What a Nanobody Meets on the Face of an Acetyltransferase

The surface covered here is a mostly greasy patch on an N-acetyltransferase domain-containing protein from Eubacteriales. Strands supply much of its floor, and nearby loops add a proline, an aromatic ring and exposed backbone that can accept or donate hydrogen bonds. The binder is a nanobody, a single antibody domain that reaches its target mainly through three loops, CDR1, CDR2 and CDR3. Structures and binding effects alike are computed here, not observed.

Target sequence: MQENLYEINSISYQIRIVKECDLDSLLLVKSDASIHADRFQQQNNGKAVYFGAFINNCAVGYVLLSLDNKEDVMPYTNQEKCADMIDLLVIEPLRNYGIGTRLSLVCEKYCKEAAIPYLGLDVNPTDNSAAKRLYERLGYHAVGELHLDGVYEYTDEQGNQGKYEDCCIDMIKRV

Starting nanobody: EVQLVESGGGLVQAGGSLRLSCVASGITDFSSFPAWYRQPPGNERDWVATIINGRIRYADSVKGRFTVSRDNAKNTLYLQMNSLEPEDTATYYCWDVQRNIWGQGTLVTVSS

This is the structural model for those sequences.
């Protein structure tokens, strides 16, 4: 199935399912080999579909579509199944050219074809308000309450230790 | 075979300037969006600048100090680096995004 060719400024890119041979290339988008290997294994086990955006087989973006039910949103989907878009990311030079929107639309198409009635995601509404507004324009709406998605420890440029709390809201769309 | 070769790196004092070159061989042109990346010692490669169909974008950390240009007749991409700071110390790479080809890198060391 592969009419997944797209253009930005006359440059052609493809959105397709990640293959094992792509894993090294994905390090350009996120430099964490263990995450990509784990996501590829989830795909092999039928629990997820790992989509990538590629220019001539060089990864420039990705999203993990988890096919496990997004349980926290069940009250808002009338107990119908909801897939989950996880960690949608595009390399910095290519942000704001619509690649991230295309990745989300490919996930929606997959859900429609697989008869999965809802698609959801988490967004930090304070730190990523532009993404939240984009998803609202695409037909997603926020449900439930803010929840802690992760806590990240860091050392700043002065050597001070700190913590970053990633608080997110769920957003869902009937697809 | 297509190769990218960076040059122009070296040791420079803080506040100084350096001009890097990336020469492409084995092709008639660079791709429509070549890029500069850098890798500080012990760290990951960071994006520096990109030309996308004539449009130039810079990382925030280098805006106003670095300038990208290209000479299509020489198949050469340039990075003019001004007001260099010790945190600019890195190996600098050029990248032909469409062909997925990297150069070997050129080391820039900025001493305080």
């Amino acid at each position: 199935m592969q009419e997944n060719l797209y253009e930005i400024n006359s440059i052609s890119y493809q959105i397709r399912i990640v293959k094992e041979c792509d894993l090294d290339s994905l390090l350009l988008v996120k430099s964490d080999a263990s995450i990509h290997a784990d996501r590829f294994q989830q795909q092999n086990n039928g629990k997820a579909v790992y989509f990538g955006a590629f220019i001539n087989n060089c990864a420039v973006g990705y999203v993990l579509l988890s096919l496990d039910n997004k349980e926290d949103v069940m009250p808002y989907t009338n107990q119908e199944k909801c897939a989950d878009m996880i960690d949608l990311l595009v390399i910095e030079p290519l942000r704001n050219y619509g690649i991230g929107t295309r990745l989300s639309l490919v996930c929606e198409k997959y859900c429609k074809e697989a008869a999965i009635p809802y698609l959801g995601l988490d967004v930090n509404p304070t730190d990523n308000s532009a993404a939240k507004r984009l998803y609202e324009r695409l037909g997603y709406h926020a449900v439930g309450e803010l929840h802690l998605d992760g806590v990240y420890e860091y050392t700043d440029e002065q050597g001070n230790q700190g913590k970053y709390e990633d608080c997110c809201i769920d957003m869902i769309k009937r697809v | 075979e297509v190769q990218l070769v960076e040059s122009g790196g070296g040791l420079v004092q803080a506040g100084g300037s350096l001009r890097l070159s990336c020469v492409a061989s084995g092709i008639t042109d660079f791709s429509s969006f070549p890029a500069w990346y850098r890798q500080p010692p012990g760290n990951e490669r960071d994006w520096v600048a990109t030309i996308i169909n004539g449009r130039i974008r810079y990382a925030d950390s280098v805006k106003g100090r670095f300038t990208v240009s290209r000479d299509n007749a020489k198949n050469t991409l340039y990075l003019q680096m001004n007001s260099l700071e010790p945190e600019d110390t890195a190996t600098y790479y050029c990248w032909d995004v469409q062909r997925n080809i990297w150069g070997q890198g050129t080391l820039v060391t900025v001493s305080s």

Numbers count sequentially along each chain as shown. In the starting model, the binder's F33 (CDR1) rests on the target's I11, I55 and L94. From CDR2, N53 hydrogen-bonds to the backbone of the target's N9, and R57 does the same with E92 and P93. In CDR3, W95 covers the target's L28, C58 and I91, while Q98 lies against I11 and I55 and its backbone hydrogen-bonds to N56.

What happens when F33Y in CDR1 is paired with N53V in CDR2? Predicted binding is weaker, and the current lead stays. The model no longer settles on a clear placement, so the new contacts can't be read. F33 had greasy neighbors in the target's I11, I55 and L94, and N53 had its hydrogen bond to N9. Valine's side chain can't make that bond, which may be part of the loss.

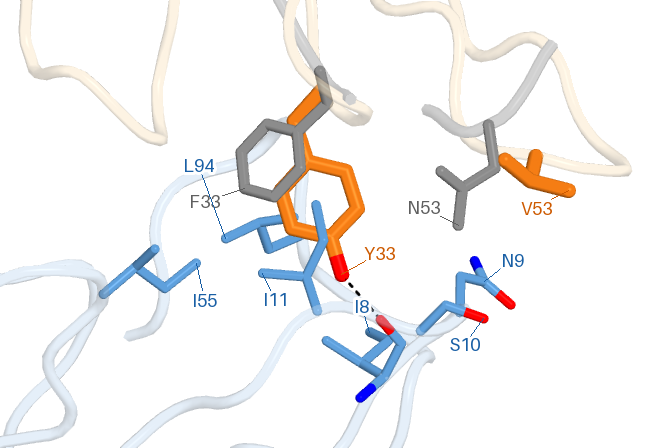
F33Y and N53V near the target's I8, N9, I11, I55 and L94, with the old side chains gray, the new ones orange and the target's residues blue. Dashes in these pictures mark polar contacts in a single prediction; some don't hold up in repeat predictions, and the text doesn't count them.

Does F33Y fare differently beside N100K in CDR3? This pair is also less likely to bind, by the model, and the lead is unchanged. Again no clear placement emerges. N100 had sat against the target's C58. Tyrosine brings a polar hydroxyl to a greasy site and lysine brings a charge, so either could plausibly hurt.

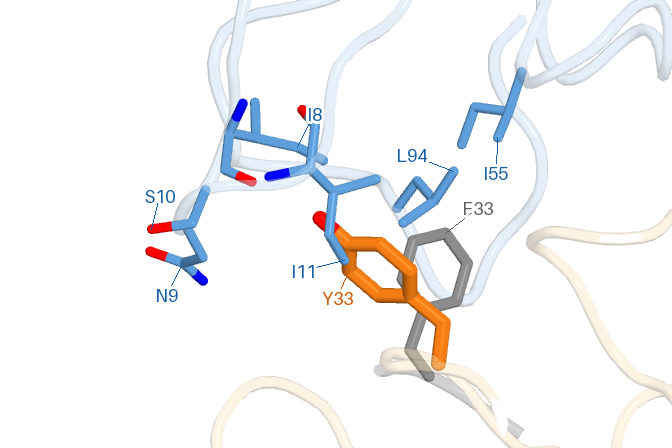
F33Y laid onto the earlier design's pose, beside the target's I11, I55 and L94.

Can R57K in CDR2 and Q98M in CDR3 stand in for the originals? Predicted affinity falls, and the current lead is kept. R57 had hydrogen-bonded to the backbone of the target's E92 and P93, and Q98 had touched I11 and I55. With the modelled placement now uncertain, neither replacement shows a dependable contact. Lysine keeps the positive charge but has fewer hydrogen-bonding groups than arginine, a possible reason.

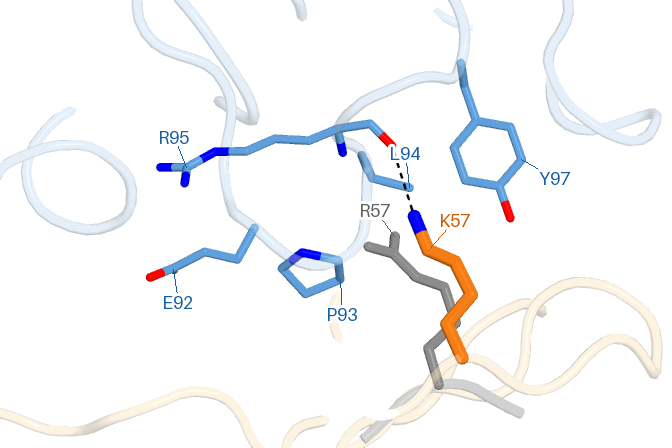
R57K near the target's E92, P93 and Y97.

What do I52F in CDR2 and V97I in CDR3 do together? Computed binding goes up, and this double mutant becomes the current lead. I52 had touched the target's N9 and Y97; F52 keeps both and adds I11. V97 had only grazed I55 and C58, whereas I97 rests on P93. Two contacts disappear, F33 with I55 and N53's hydrogen bond to N9. The larger greasy side chains probably cover more of this greasy patch, though the pair doesn't show which matters more.

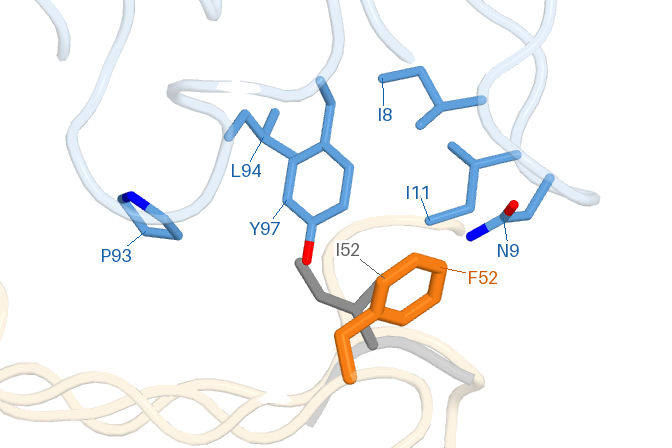
I52F near the target's N9, I11 and Y97.

How about Q98V with R99K, neighbors in CDR3? Predicted affinity is essentially level, so the lead stays. V98 keeps Q98's contact with the target's I11, and its backbone now bonds to N56. R99 had hardly met N56, and K99 meets nothing steadily. Elsewhere, the binder's E44 loses a hydrogen bond to the target's S31. That mix of gain and loss fits a level result.

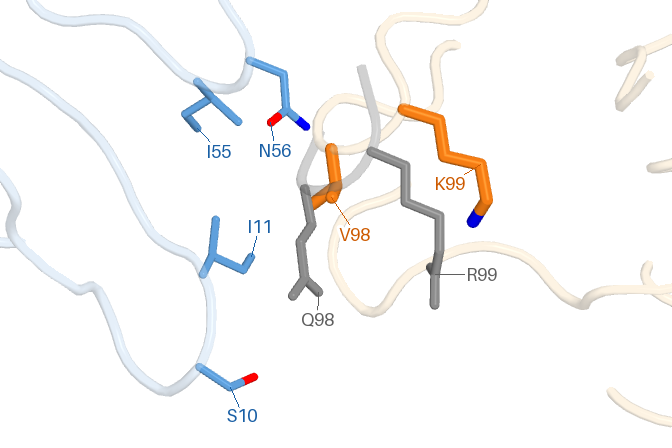
Q98V and R99K near the target's I11, I55 and N56.

Would N53T in CDR2 and Q98A in CDR3 change the picture? The model expects about the same strength of binding, and the lead is retained. N53 had only a light touch on the target's N9, and T53 has no steady contact. A98 still lies against I11 and gains the backbone hydrogen bond to N56. Little of substance seems to be lost or won.

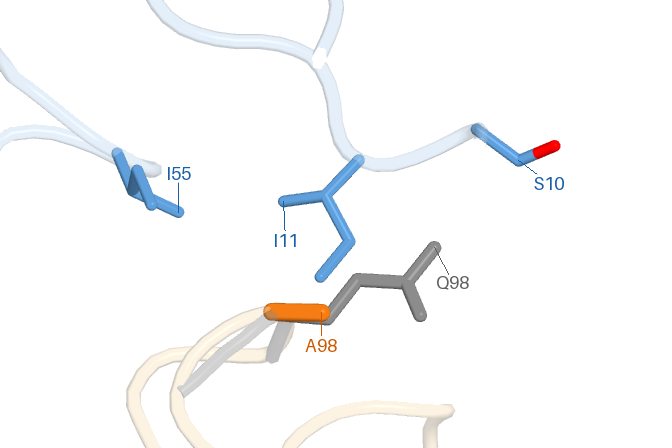
Q98A near the target's S10, I11 and I55.

What if F33S in CDR1 comes with I97L in CDR3? This version is expected to be a weaker binder, and the lead stands. F33 had covered the target's I11, P93 and L94; S33 merely grazes I11. L97 trades P93 for I55 and L94, and F52 also reaches L94, while E44 loses its bond to S31. Serine is small and polar, so it likely leaves greasy surface uncovered.

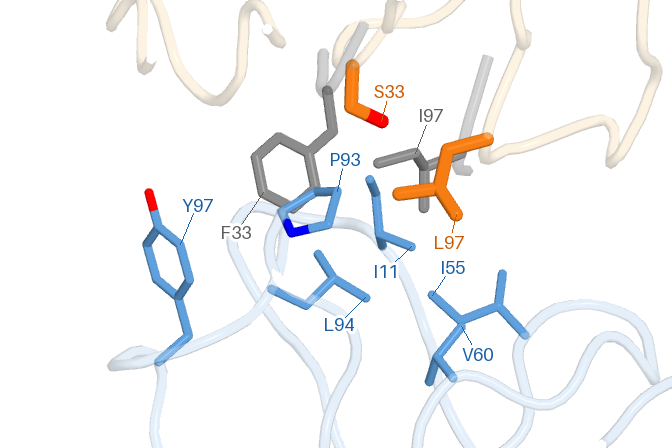
F33S and I97L near the target's I11, I55, P93 and L94.

What follows from S32V in CDR1 and F52G in CDR2? Predicted binding is weaker, and the lead doesn't change. V32 makes fuller contact with the target's I11 than S32 did. But F52 had covered N9, I11 and Y97, and G52 only skims Y97. The binder's F33 picks up I8 and R55 picks up Y97, while E44 again loses S31. Glycine has no side chain to replace the lost ring, which probably outweighs the gains.

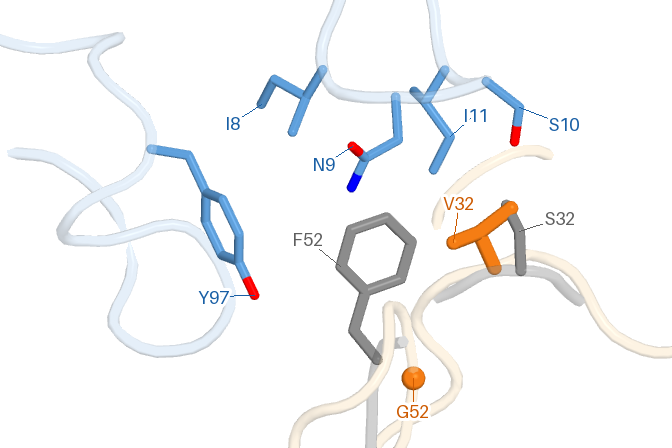
S32V and F52G near the target's I8, N9, I11 and Y97.

Can T50L in CDR2 and Q98N in CDR3 be accommodated? Computed binding goes down sharply, and the lead is kept. T50 had rested on the target's P93 and Q98 on I11; now the model finds no placement it trusts. Leucine is bulkier than threonine and may not fit where T50 did, but the pair leaves the blame open.

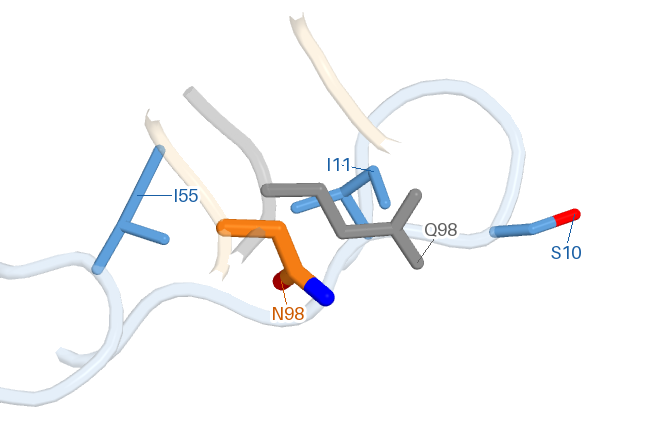
Q98N near the target's S10, I11 and I55.

What about S32A in CDR1 with Q98I in CDR3? Together they are less likely to bind, by the model, and the lead remains. S32 had just brushed the target's I11, and Q98 had sat against it. The modelled placement becomes unreliable. Greasier side chains beside an isoleucine might seem welcome, so the contacts don't explain this result.

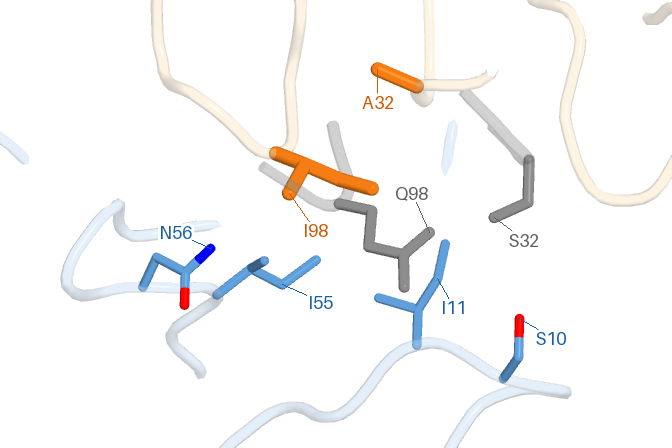
S32A and Q98I near the target's I11, I55 and N56.

How does F33L in CDR1 behave alongside Q98V in CDR3? Predicted affinity rises by a large margin, and the pair is carried forward as the current lead. L33 keeps F33's contacts with the target's I11 and L94 but gives up P93, which F52 partly offsets by reaching L94. V98 holds I11 and adds a backbone hydrogen bond to N56. Both new side chains are greasy, like the surface they meet, which may help. Q98V was about neutral beside R99K, yet no trial tests F33L alone.

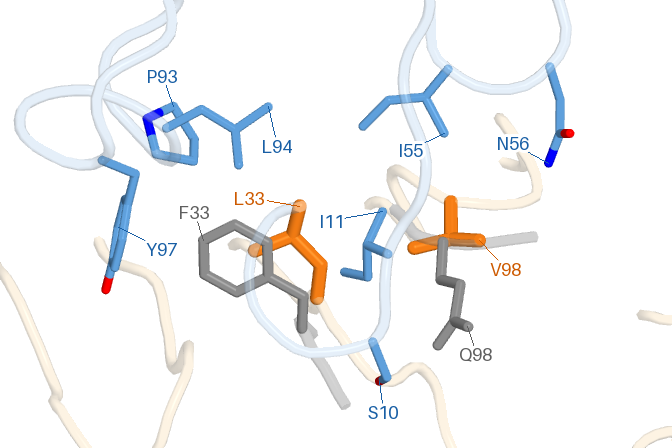
F33L and Q98V near the target's I11, I55, N56 and L94.

What do N53G and R57D, both in CDR2, do to this lead? The double mutant is expected to be a stronger binder, and it takes over as the lead. On paper it gives up a good deal: N53's hydrogen bond to the target's N9, and R57's bonds to the backbone of E92 and P93. G53 and D57 barely meet N9 and Y97, respectively. E44 also leaves S31, while the binder's R55 gains a hydrogen bond to the backbone of the target's R95. That one gain hardly accounts for the improvement, so its cause stays open.

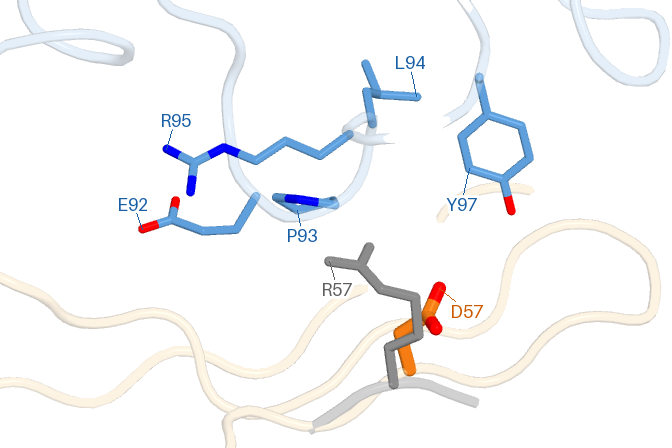
R57D near the target's E92, P93, R95 and Y97.

Can P34L in CDR1 and R99Q in CDR3 matter when neither position steadily touches the target? Predicted binding is stronger, and this pair joins the lead. The new residues make no steady contact either. Nearby, V98 gains the target's I55, but R55 loses hydrogen bonds to R95 and Y97. Any benefit is presumably indirect, perhaps through the binder's own loops, and the contacts can't confirm it.

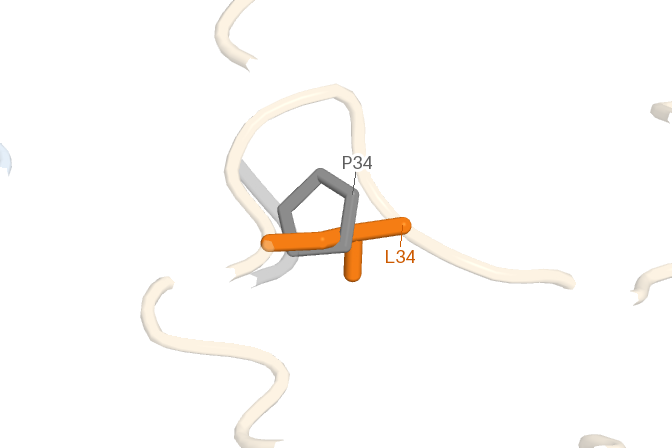
P34L, where no target residue is close enough to be drawn.

How does the lead take L33P in CDR1 with F52L in CDR2? Predicted affinity falls steeply, and the lead is unchanged. P33 only grazes the target's I55 and L94, where L33 had rested on L94. L52 keeps I8, I11 and Y97 but loses N9 and L94. T50 and D57 gain hydrogen bonds, to P93's backbone and to Y97, yet W95 slips off I91, and V98 loses both I11 and its bond to N56. Leucine lacks phenylalanine's aromatic ring, one plausible factor among several.

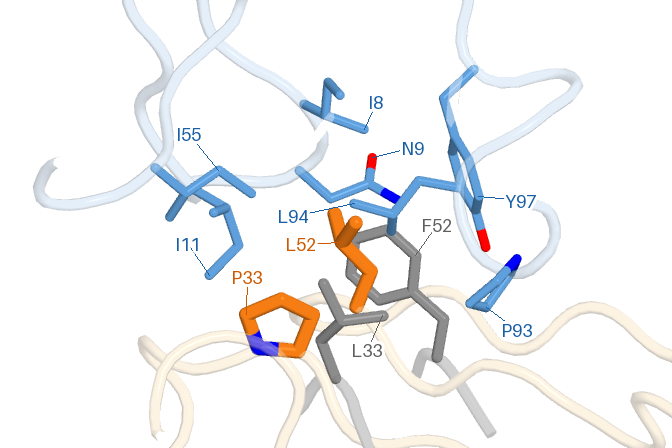
L33P and F52L near the target's I8, N9, I11, L94 and Y97.

What does S32E in CDR1 do together with R55L in CDR2? The model calls this a much weaker binder, and the lead holds. E32 stays as close to the target's I11 as S32 was, and L55 still skims Y97 but no longer N96. These light contacts barely change, so they don't explain so large a drop. A negative charge beside a greasy isoleucine may contribute.

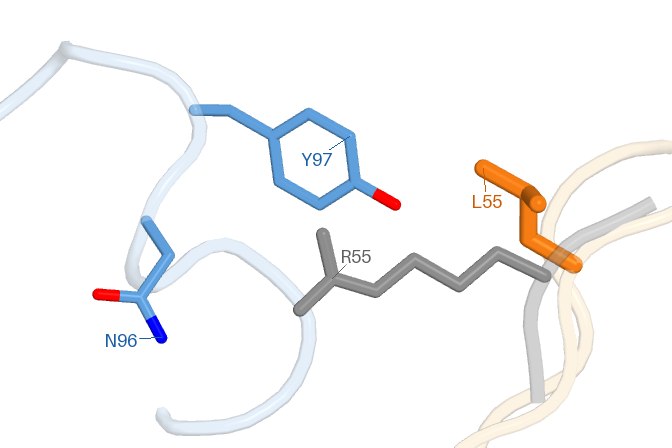
R55L near the target's N96 and Y97.

The overall best by prediction is therefore the design that took in P34L and R99Q, on top of I52F, V97I, F33L, Q98V, N53G and R57D. It is expected to bind far more strongly than the starting nanobody.

Final nanobody: EVQLVESGGGLVQAGGSLRLSCVASGITDFSSLLAWYRQPPGNERDWVATIFGGRIDYADSVKGRFTVSRDNAKNTLYLQMNSLEPEDTATYYCWDIVQNIWGQGTLVTVSS

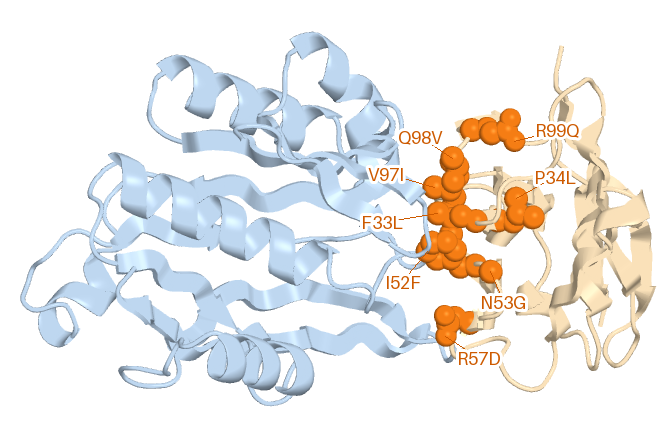
The whole final complex, with the target pale blue, the binder pale orange and the side chains that differ from the start shown as orange spheres.

What does this target want from a binder? The predictions favor greasy side chains over its greasy patch. At binder position 52, a phenylalanine spanning the target's I8, N9, I11, L94 and Y97 looks best; glycine and leucine both came with losses, though each had a partner mutation. At 33, leucine appears in the best designs, while tyrosine, serine and proline all appeared in weaker ones. At 97, isoleucine against I91 and P93 is favored.

Position 98 seems to suit a small greasy residue such as valine, which touches I11 and I55 while its backbone bonds to N56. Greasiness alone isn't enough, since methionine and isoleucine appeared in losing pairs, as did polar asparagine. W95 over L28 and I91, T50 on P93 and N100 on C58 are worth keeping, although W95 was never varied and the other two changed only in pairs.

Two cautions remain. Hydrogen bonds from positions 53 and 57 look dispensable in the improved lead, so a contact on paper isn't proof of its value. And a negative charge at 32 is best avoided, with the doubt that it was tried only alongside R55L. The binder's E87 also sits near the target's E157, a pairing of like charges that no trial explored.